The target was a periplasmic protein from Campylobacter concisus.

Target sequence: MKKVLLFLAVIALNVSAVTSEEVEKSWDNMVNAMAEMRPVYTMKYANELRNQCLKGENCLACEKFIKIPIAAAGLAKFSDSKLGTKLLGMVESYANKIYDHGCHKIGCKAICDLAK

Starting nanobody, numbered sequentially along the chain: QVQLQESGGGLVQTGGSLRLSCKASGRTSNIRSMAWSRQAPGKQREFVASIGIESGRTYYSGSVKGRFTVSRDNAKETVYLQMNDLKPEDSAVYYCAARSVYRRGGTPYPYVYWGRGTQVTVSS

Predicted complex (target, then binder):
């Protein structure tokens, strides 16, 4: 009886967890929104990646979030210079929180390695 | 991988009209949107208009809205900019841009191709 209840509780927690497939979809949606010049949707999907890291305890989401500036680099000098600045500012403003959560709370190796 | 060629620029009087064309060639299947930007001497390049490939959705800067119309002929992979009620402040080199997606290691990234530009001069 107790083992069955614990097993069901673990299954329920894992079902609610953010999956790598969901993270990849958010990244894909963000890139497509960038390419279609949809800044509101671009920011929506960037915010999804941030939340997937900080709330979903998913290391891939944390890694994708810190890579947003790489994707934004292709937007230079168009109407997207404002969007690129917004994306860089978002990543910079959350950098310490992403590091503390990703490395210290959930143990993401790639995030811990950012400190050298 | 994508080449863009603008055409249709020239000299026109205030109040006149011009139609610019941008033909895309090469690996055009990855293009998601096409856009027009312009740059006057001593000024920063500024956005003019864009059209999404899948959505057909258009966007215009406030300075050209109501006077310019962007459109696309998908069969020829050509984008047009119809410029009406032209003003001297519309004088610039007009650039076509193609916004595309490429994949590296299965992960998509955006990339922008630029044309060489076409001069538009609006006389008083």
């Amino acid at each position: 009886m107790k083992k069955v209840l614990l097993f069901l509780a673990v299954i329920a927690l894992n079902v609610s967890a953010v999956t790598s497939e969901e993270v990849e979809k958010s990244w894909d949606n963000m890139v497509n929104a960038m390419a279609e010049m949809r800044p509101v949707y671009t920011m929506k999907y960037a915010n999804e990646l941030r939340n997937q890291c900080l709330k979903g305890e998913n290391c891939l989401a944390c890694e994708k979030f810190i890579k947003i500036p790489i994707a934004a680099a292709g937007l230079a000098k168009f109407s997207d210079s404002k969007l690129g600045t917004k994306l860089l500012g978002m990543v910079e403003s959350y950098a310490n929180k992403i590091y503390d959560h990703g490395c210290h709370k959930i143990g993401c190796k790639a995030i811990c390695d950012l400190a050298k | 991988q994508v080449q863009l060629q603008e055409s249709g620029g020239g000299l026109v009087q205030t109040g006149g009209s011009l139609r610019l064309s941008c033909k895309a060639s090469g690996r055009t299947s990855n293009i998601r949107s096409m856009a027009w930007s312009r740059q006057a001497p001593g000024k920063q390049r500024e956005f003019v208009a864009s059209i999404g490939i899948e959505s057909g959705r258009t966007y215009y800067s406030g300075s050209v809205k109501g006077r310019f119309t962007v459109s696309r002929d998908n069969a020829k992979e050509t984008v047009y900019l119809q410029m009406n009620d032209l003003k001297p402040e519309d004088s610039a080199v007009y650039y076509c841009a193609a916004r595309s997606v490429y994949r590296r290691g299965g992960t998509p990234y955006p990339y922008v191709y630029w044309g060489r530009g076409t001069q538009v001069t609006v006389s008083s």

Every structure and binding outcome described here was predicted by computation rather than measured.

## S55T and T107V

Together, S55T in CDR2 and T107V in CDR3 made predicted binding far weaker than that of the template, the best design so far and here the starting one. Ser55 had made no stable contact, whereas Thr107 had rested against the target's Trp27. Valine resembles threonine in shape but lacks its hydroxyl, which may have mattered. The variant could not be placed reliably on the target, however, and neither replacement was tested alone.

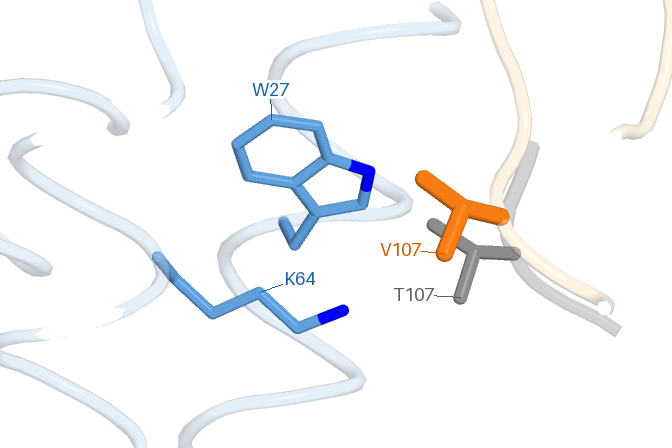
T107V near the target's Trp27 and Lys64, with the variant laid onto the earlier pose (old side chain gray, new one orange, target residues blue). Throughout, dashed lines are the polar contacts of just the one model drawn; only those that persist from model to model count as bonds in the text.

## S33I

Carrying S33I in CDR1, the binder was predicted to interact far more weakly than the template. Ser33 had hydrogen-bonded to the backbone of the target's Ala35 and lain against Glu36. No dependable pose emerged with isoleucine, whose branched side chain cannot form that bond and may have crowded the site.

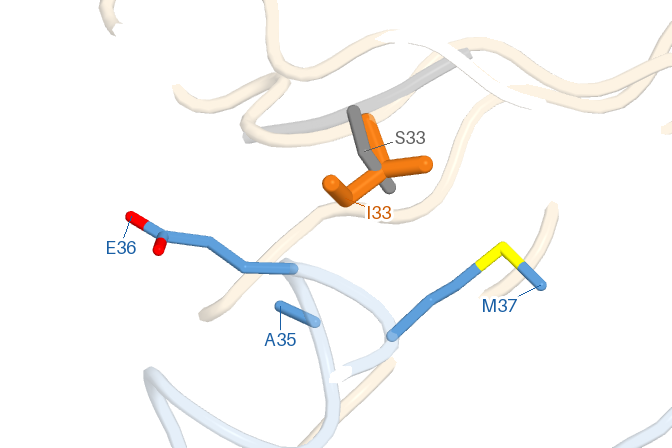
S33I, superimposed on the earlier pose, with the target's Ala35, Glu36 and Met37.

## R99Y and P110I

The CDR3 replacements R99Y and P110I came next, and computed binding worsened. Arg99 had touched the target's Ala35, Met37 and Phe78 and formed a salt bridge with Asp80, while Pro110 had sat against Val31, Met34 and Ala71. The variant's position was uncertain, so the loss of a long, charged side chain could not be separated from that of a rigid ring.

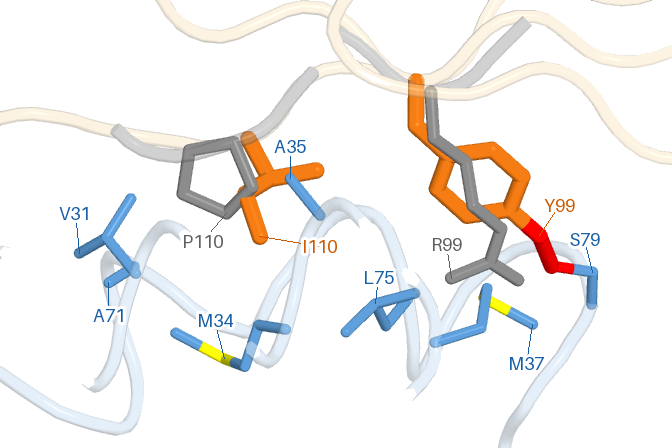
R99Y and P110I among target residues including Val31, Met34, Ala35 and Met37.

## S33G and R99Y

Taken together, S33G and R99Y appeared to disfavor predicted binding strongly. Glycine removed the serine hydroxyl beside the target's Ala35, and tyrosine removed the charge that had paired with its Asp80. Either could have been responsible, and the model offered no trustworthy pose from which to judge.

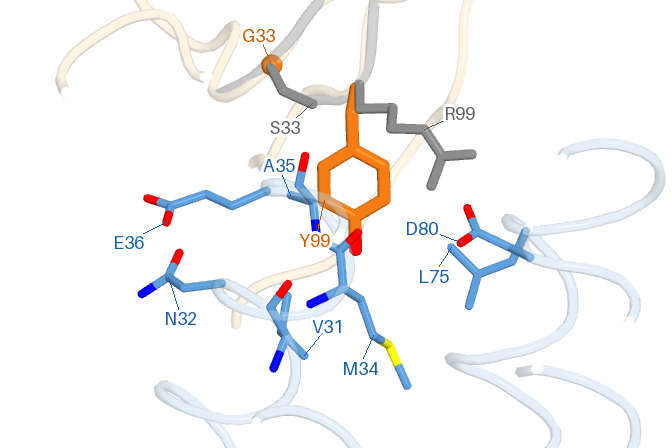
R99Y and S33G, overlaid on the earlier pose, near the target's Met34, Ala35, Glu36 and Asp80.

## S55M and S100G

S55M in CDR2 and S100G in CDR3 made the modelled binder hold the target far less well. Ser55 had no lasting contact and Ser100 only grazed the target's Ala35, so the old contacts did not explain the result. Glycine may have loosened the loop, but the variant had no reliable pose to confirm this.

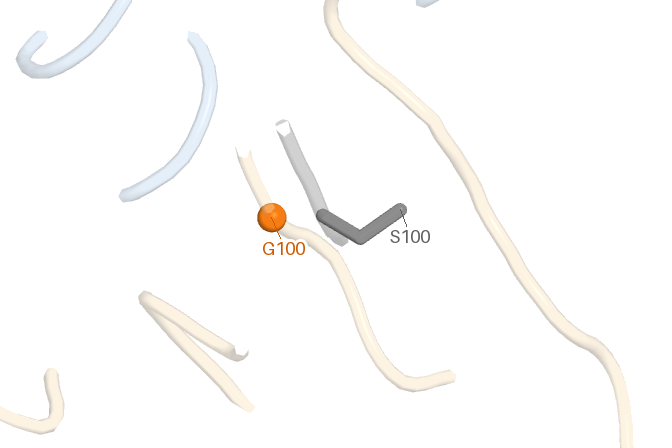
S100G, with no target residue close enough to be drawn.

## R32Y

With R32Y in CDR1, the expected interaction was much weaker than the template's. Arg32 had lain along the target's Ala35 and Glu36, and the tyrosine variant found no convincing position. A flexible, positive side chain plausibly suited this acidic spot better than a neutral ring.

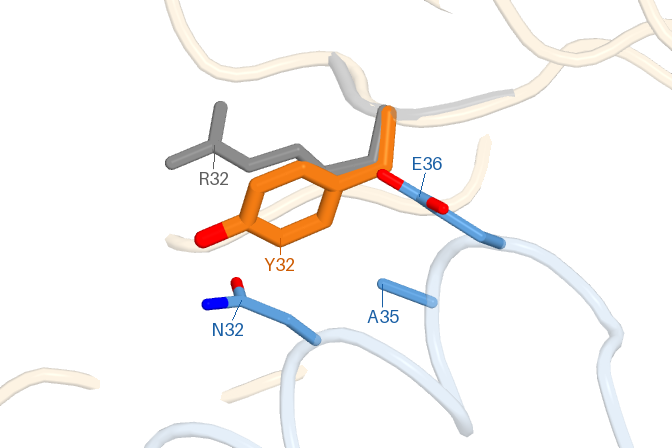
R32Y, placed on the earlier pose, beside the target's Asn32, Ala35 and Glu36.

## R32I

When R32I was introduced, predicted binding worsened sharply. Again no secure pose replaced the one in which Arg32 met the target's Ala35 and Glu36. That aromatic and aliphatic residues fared alike suggested a need for arginine's reach or charge, although no salt bridge had been seen there.

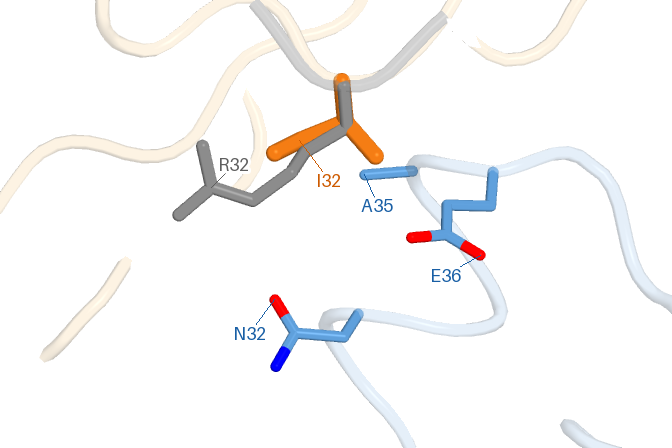
R32I, laid over the earlier pose, beside the target's Asn32, Ala35 and Glu36.

## Y111E and V112G

As a pair, Y111E and V112G in CDR3 appeared to favor computed binding strongly. Position 111 made no stable contact before or after. Val112 had skimmed the target's Gly74, and Gly112 lightly touched both Gly74 and Phe78. The clearer gain was at the binder's framework residue Trp114, which now lay against the target's Lys77 and hydrogen-bonded to its backbone. Removing bulk may have let this stretch settle closer, though neither replacement could be credited alone. The variant became the template.

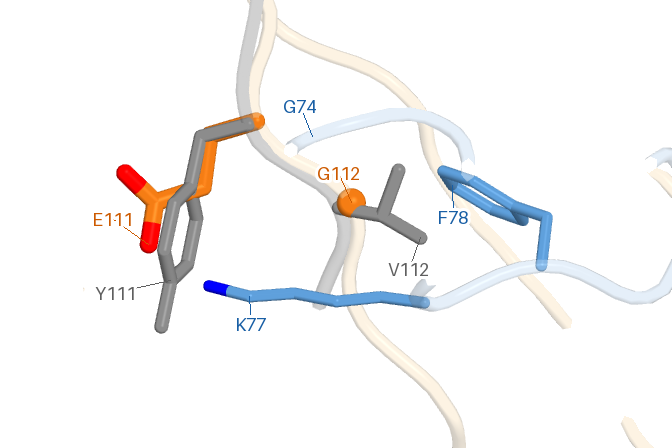
V112G and Y111E near the target's Gly74, Lys77 and Phe78.

## P108K

P108K in CDR3 made the binder engage the target better in the prediction. Pro108 had leaned on the target's Trp27 and Asp28. Lysine preserved the backbone hydrogen bond to Trp27, lay along Asp28 and Val31, and added a hydrogen bond to Asn32. Elsewhere, the binder's Arg103 gained a salt bridge with Asp28 and its Arg99 pressed against Asp80, while Val101 and Tyr109 lost contact with the target's Val31 and Trp27, respectively. A long side chain with a positive tip seemed suited to this partly acidic helix face, and the replacement was carried forward.

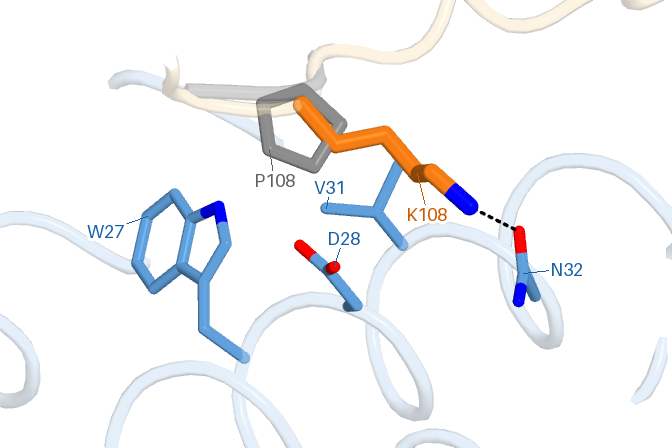
P108K with the target's Trp27, Asp28, Val31 and Asn32.

## A35L

Carrying A35L in CDR1, the binder formed a predicted interaction that roughly matched the template's. The binder's Ala35 now touched the target's Met37, and leucine did the same. The extra hydrophobic bulk was accommodated but found no new partner, and it was not retained.

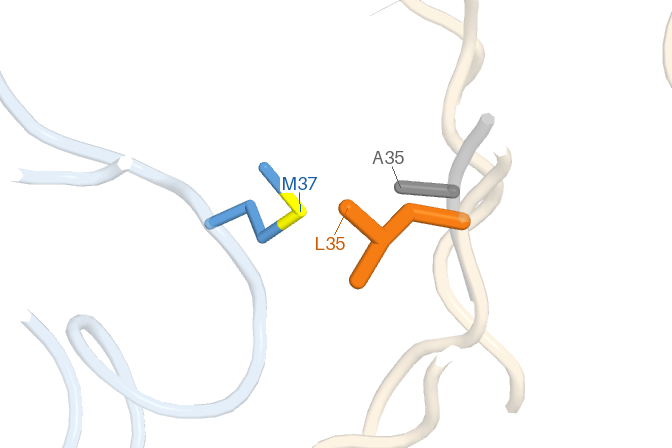
A35L beside the target's Met37.

## Y113I

With Y113I in CDR3, modelled binding held. Both residues merely brushed the target's Phe78. The binder's Ala35 lost contact with the target's Met37, and Arg99 lost its contact and salt bridge with Asp80, which suggested that these interactions were dispensable. The template was unchanged.

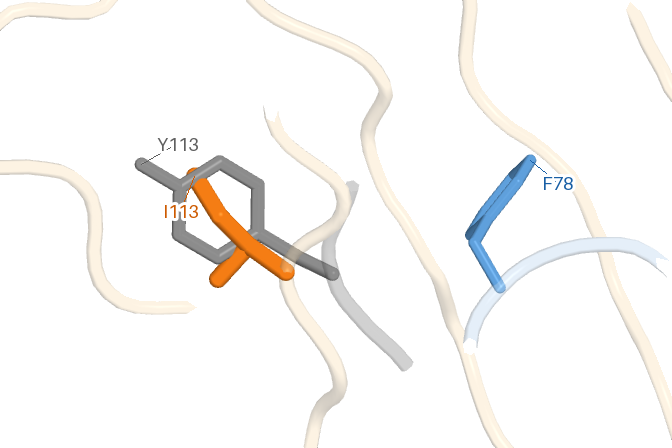
Y113I beside the target's Phe78.

## S33D and Y113S

In combination, S33D and Y113S appeared to disfavor predicted binding strongly, and the variant could not be positioned with confidence. Ser33 had bonded to the backbone of the target's Ala35 and touched Glu36 and Met37, whereas Tyr113 had been peripheral to Phe78. Aspartate would be a poor hydrogen-bond donor and might repel Glu36, making it the likelier cause, though it was not isolated.

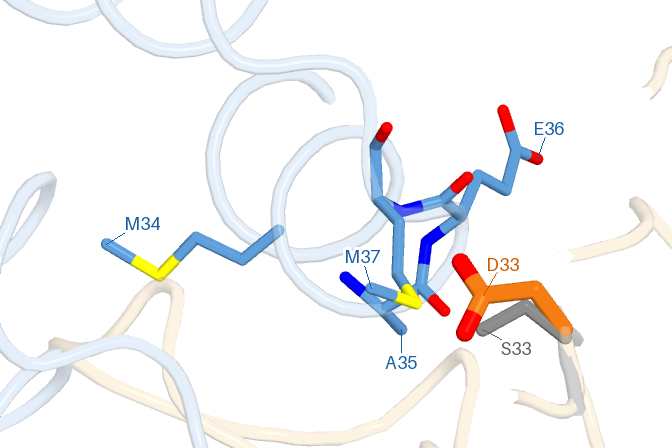
S33D, superimposed on the earlier pose, with the target's Met34, Ala35, Glu36 and Met37.

## E111F

E111F in CDR3 made the binder's computed hold on the target weaker. Glu111 had only grazed the target's Leu75, and phenylalanine made similarly faint contact with Gly74 and Leu75, while the binder's Ala35 parted from the target's Met37. These small changes explained little. Together with the earlier removal of tyrosine, the result hinted that an aromatic ring was ill suited here.

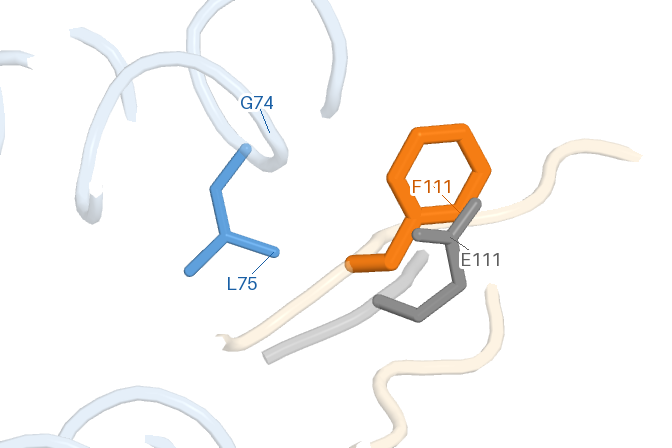
E111F near the target's Gly74 and Leu75.

## A35Q

Carrying A35Q in CDR1, the binder was predicted to interact more strongly than the template. Where alanine had touched the target's Met37, glutamine lay against Phe78 and hydrogen-bonded to Asp80. The binder's Phe47 also reached Asp80, and Gly112 formed a backbone-to-backbone hydrogen bond with the target's Gly74, although Arg99 gave up its contact and salt bridge with Asp80. Since leucine had brought no gain, the polar amide probably mattered more than size. This variant became the template.

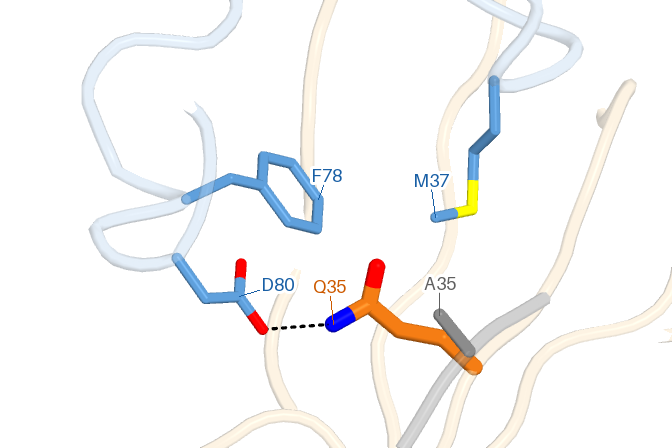
A35Q with the target's Met37, Phe78 and Asp80.

## P110G

On replacement of the CDR3 proline in P110G, expected binding worsened. Pro110 had nestled against the target's Val31, Ala71 and Leu75, whereas glycine made only glancing contact with these and Gly74. The binder's Phe47 also lost touch with the target's Asp80. The ring probably both filled a hydrophobic patch and stiffened the loop.

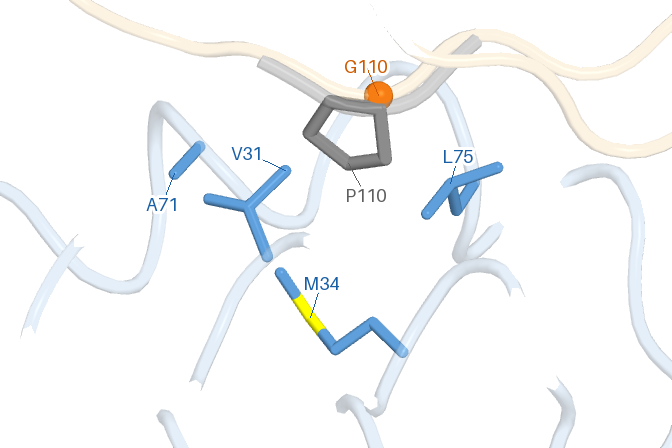
P110G with the target's Val31, Met34, Ala71 and Leu75.

## R103H

Taken on its own, R103H in CDR3 appeared neutral for predicted binding. The salt bridge with the target's Asp28 disappeared and histidine found no steady partner, while the binder's Pro110 gained contact with the target's Met34. The bridge therefore either contributed little or was compensated. The template kept its arginine.

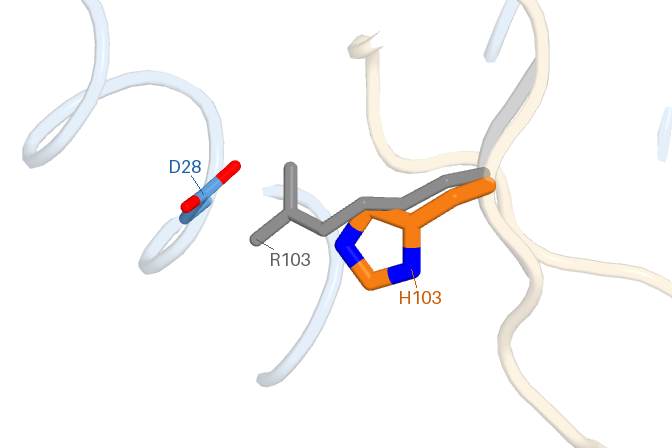
R103H near the target's Asp28.

## G112E

G112E in CDR3 made the modelled binder attach less well. Glutamate rested against the target's Leu75, but the backbone hydrogen bond to Gly74 was lost. The binder's Gln35 and Ala97 lost contact with the target's Phe78, and Phe47 with Asp80, although Arg99 gained a hydrogen bond to Ser79. As with the original valine, a side chain here may have prevented the two backbones from approaching closely.

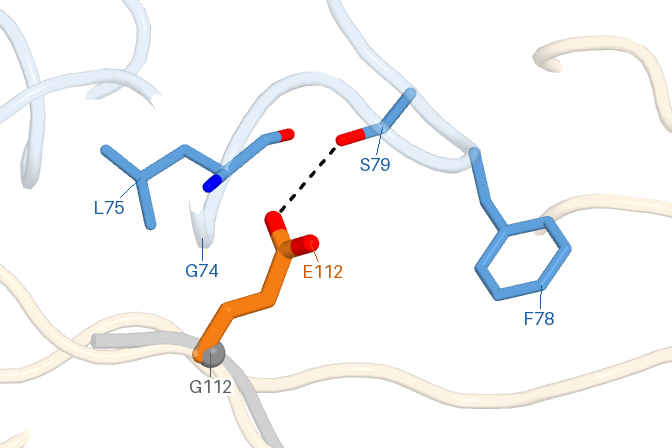
G112E with the target's Gly74, Leu75, Phe78 and Ser79.

## R103Y and K108H

With R103Y and K108H in CDR3, the predicted interaction was weaker than the template's. Tyr103 lost the salt bridge to the target's Asp28. His108 kept the backbone bond to Trp27 and hydrogen-bonded to Asp28, but no longer reached Val31 or Asn32, which were taken up by the binder's Val101 and Arg32, respectively. Because losing the bridge had been tolerated in R103H, the shorter side chain at 108 was a plausible but unproven cause.

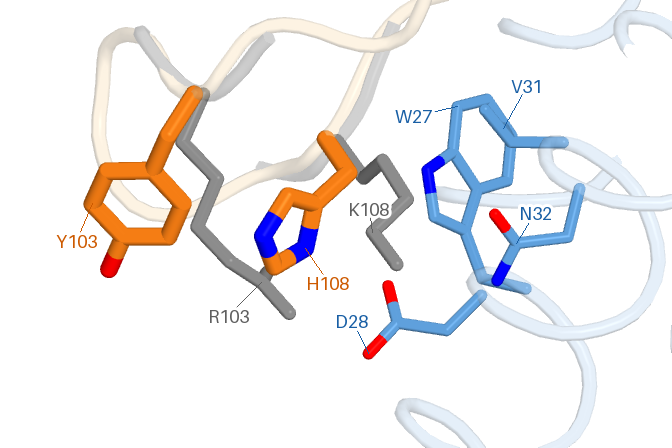
K108H and R103Y with the target's Trp27, Asp28, Val31 and Asn32.

## R99V

When R99V was made in CDR3, computed binding worsened. Arg99 had hydrogen-bonded to the backbone of the target's Met34 and stretched across Ala35, Met37, Leu75 and Phe78. Valine retained only Ala35 and Phe78. The binder's Tyr109 gained contact with the target's Ile70, and Phe47 lost Asp80. Arginine's value apparently lay in a long, flexible chain ending in hydrogen-bond donors, which neither valine nor tyrosine reproduces.

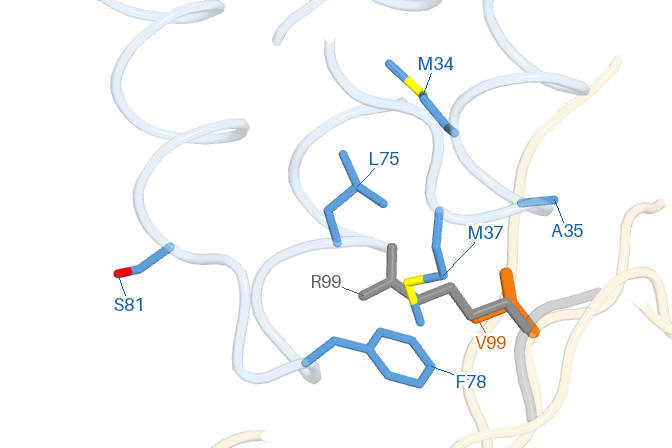
R99V among target residues including Met34, Ala35, Met37, Leu75 and Phe78.

## The resulting design

The best design combined A35Q, P108K, Y111E and V112G. It was predicted to bind far better than the starting nanobody, with a confidently modelled interface.

Final sequence: QVQLQESGGGLVQTGGSLRLSCKASGRTSNIRSMQWSRQAPGKQREFVASIGIESGRTYYSGSVKGRFTVSRDNAKETVYLQMNDLKPEDSAVYYCAARSVYRRGGTKYPEGYWGRGTQVTVSS

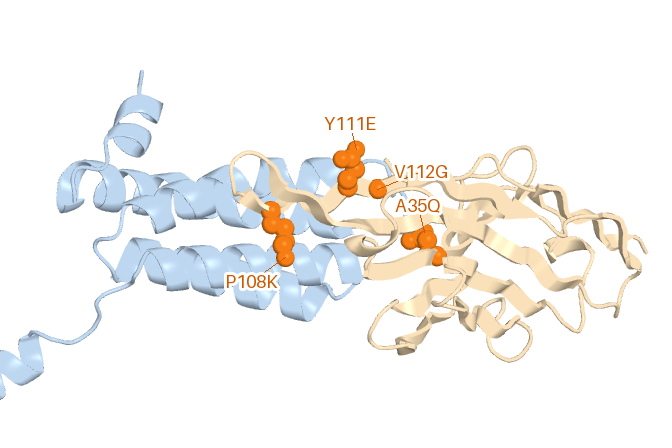
The whole final complex, with the target pale blue, the binder pale orange and side chains that differ from the start shown as orange spheres.

The predictions favored a binder that covered the target's hydrophobic surface while bonding to its exposed backbone and polar edges. In CDR1, this meant arginine at 32 and a small hydrogen-bond donor, serine, at 33, both facing the target's Ala35 and Glu36, with glutamine at 35 reaching Phe78 and Asp80. In CDR3, Arg99 spanned the patch from the target's Met34 to Phe78, Lys108 followed the helix from Trp27 to Asn32, and Pro110 filled the space by Val31, Ala71 and Leu75. Glycine at 112 allowed a backbone bond to the target's Gly74, with the binder's Trp114 lying against Lys77 and Phe78.

The predictions disfavored tyrosine or isoleucine at binder position 32, bulk at 33, short side chains at 99 and 110, an aromatic ring at 111 and the side chains tried at 112. Positions 103 and 113 each tolerated a replacement, and the modelled salt bridges to the target's Asp28 and Asp80 seemed to count for less than close fit and well-placed hydrogen bonds.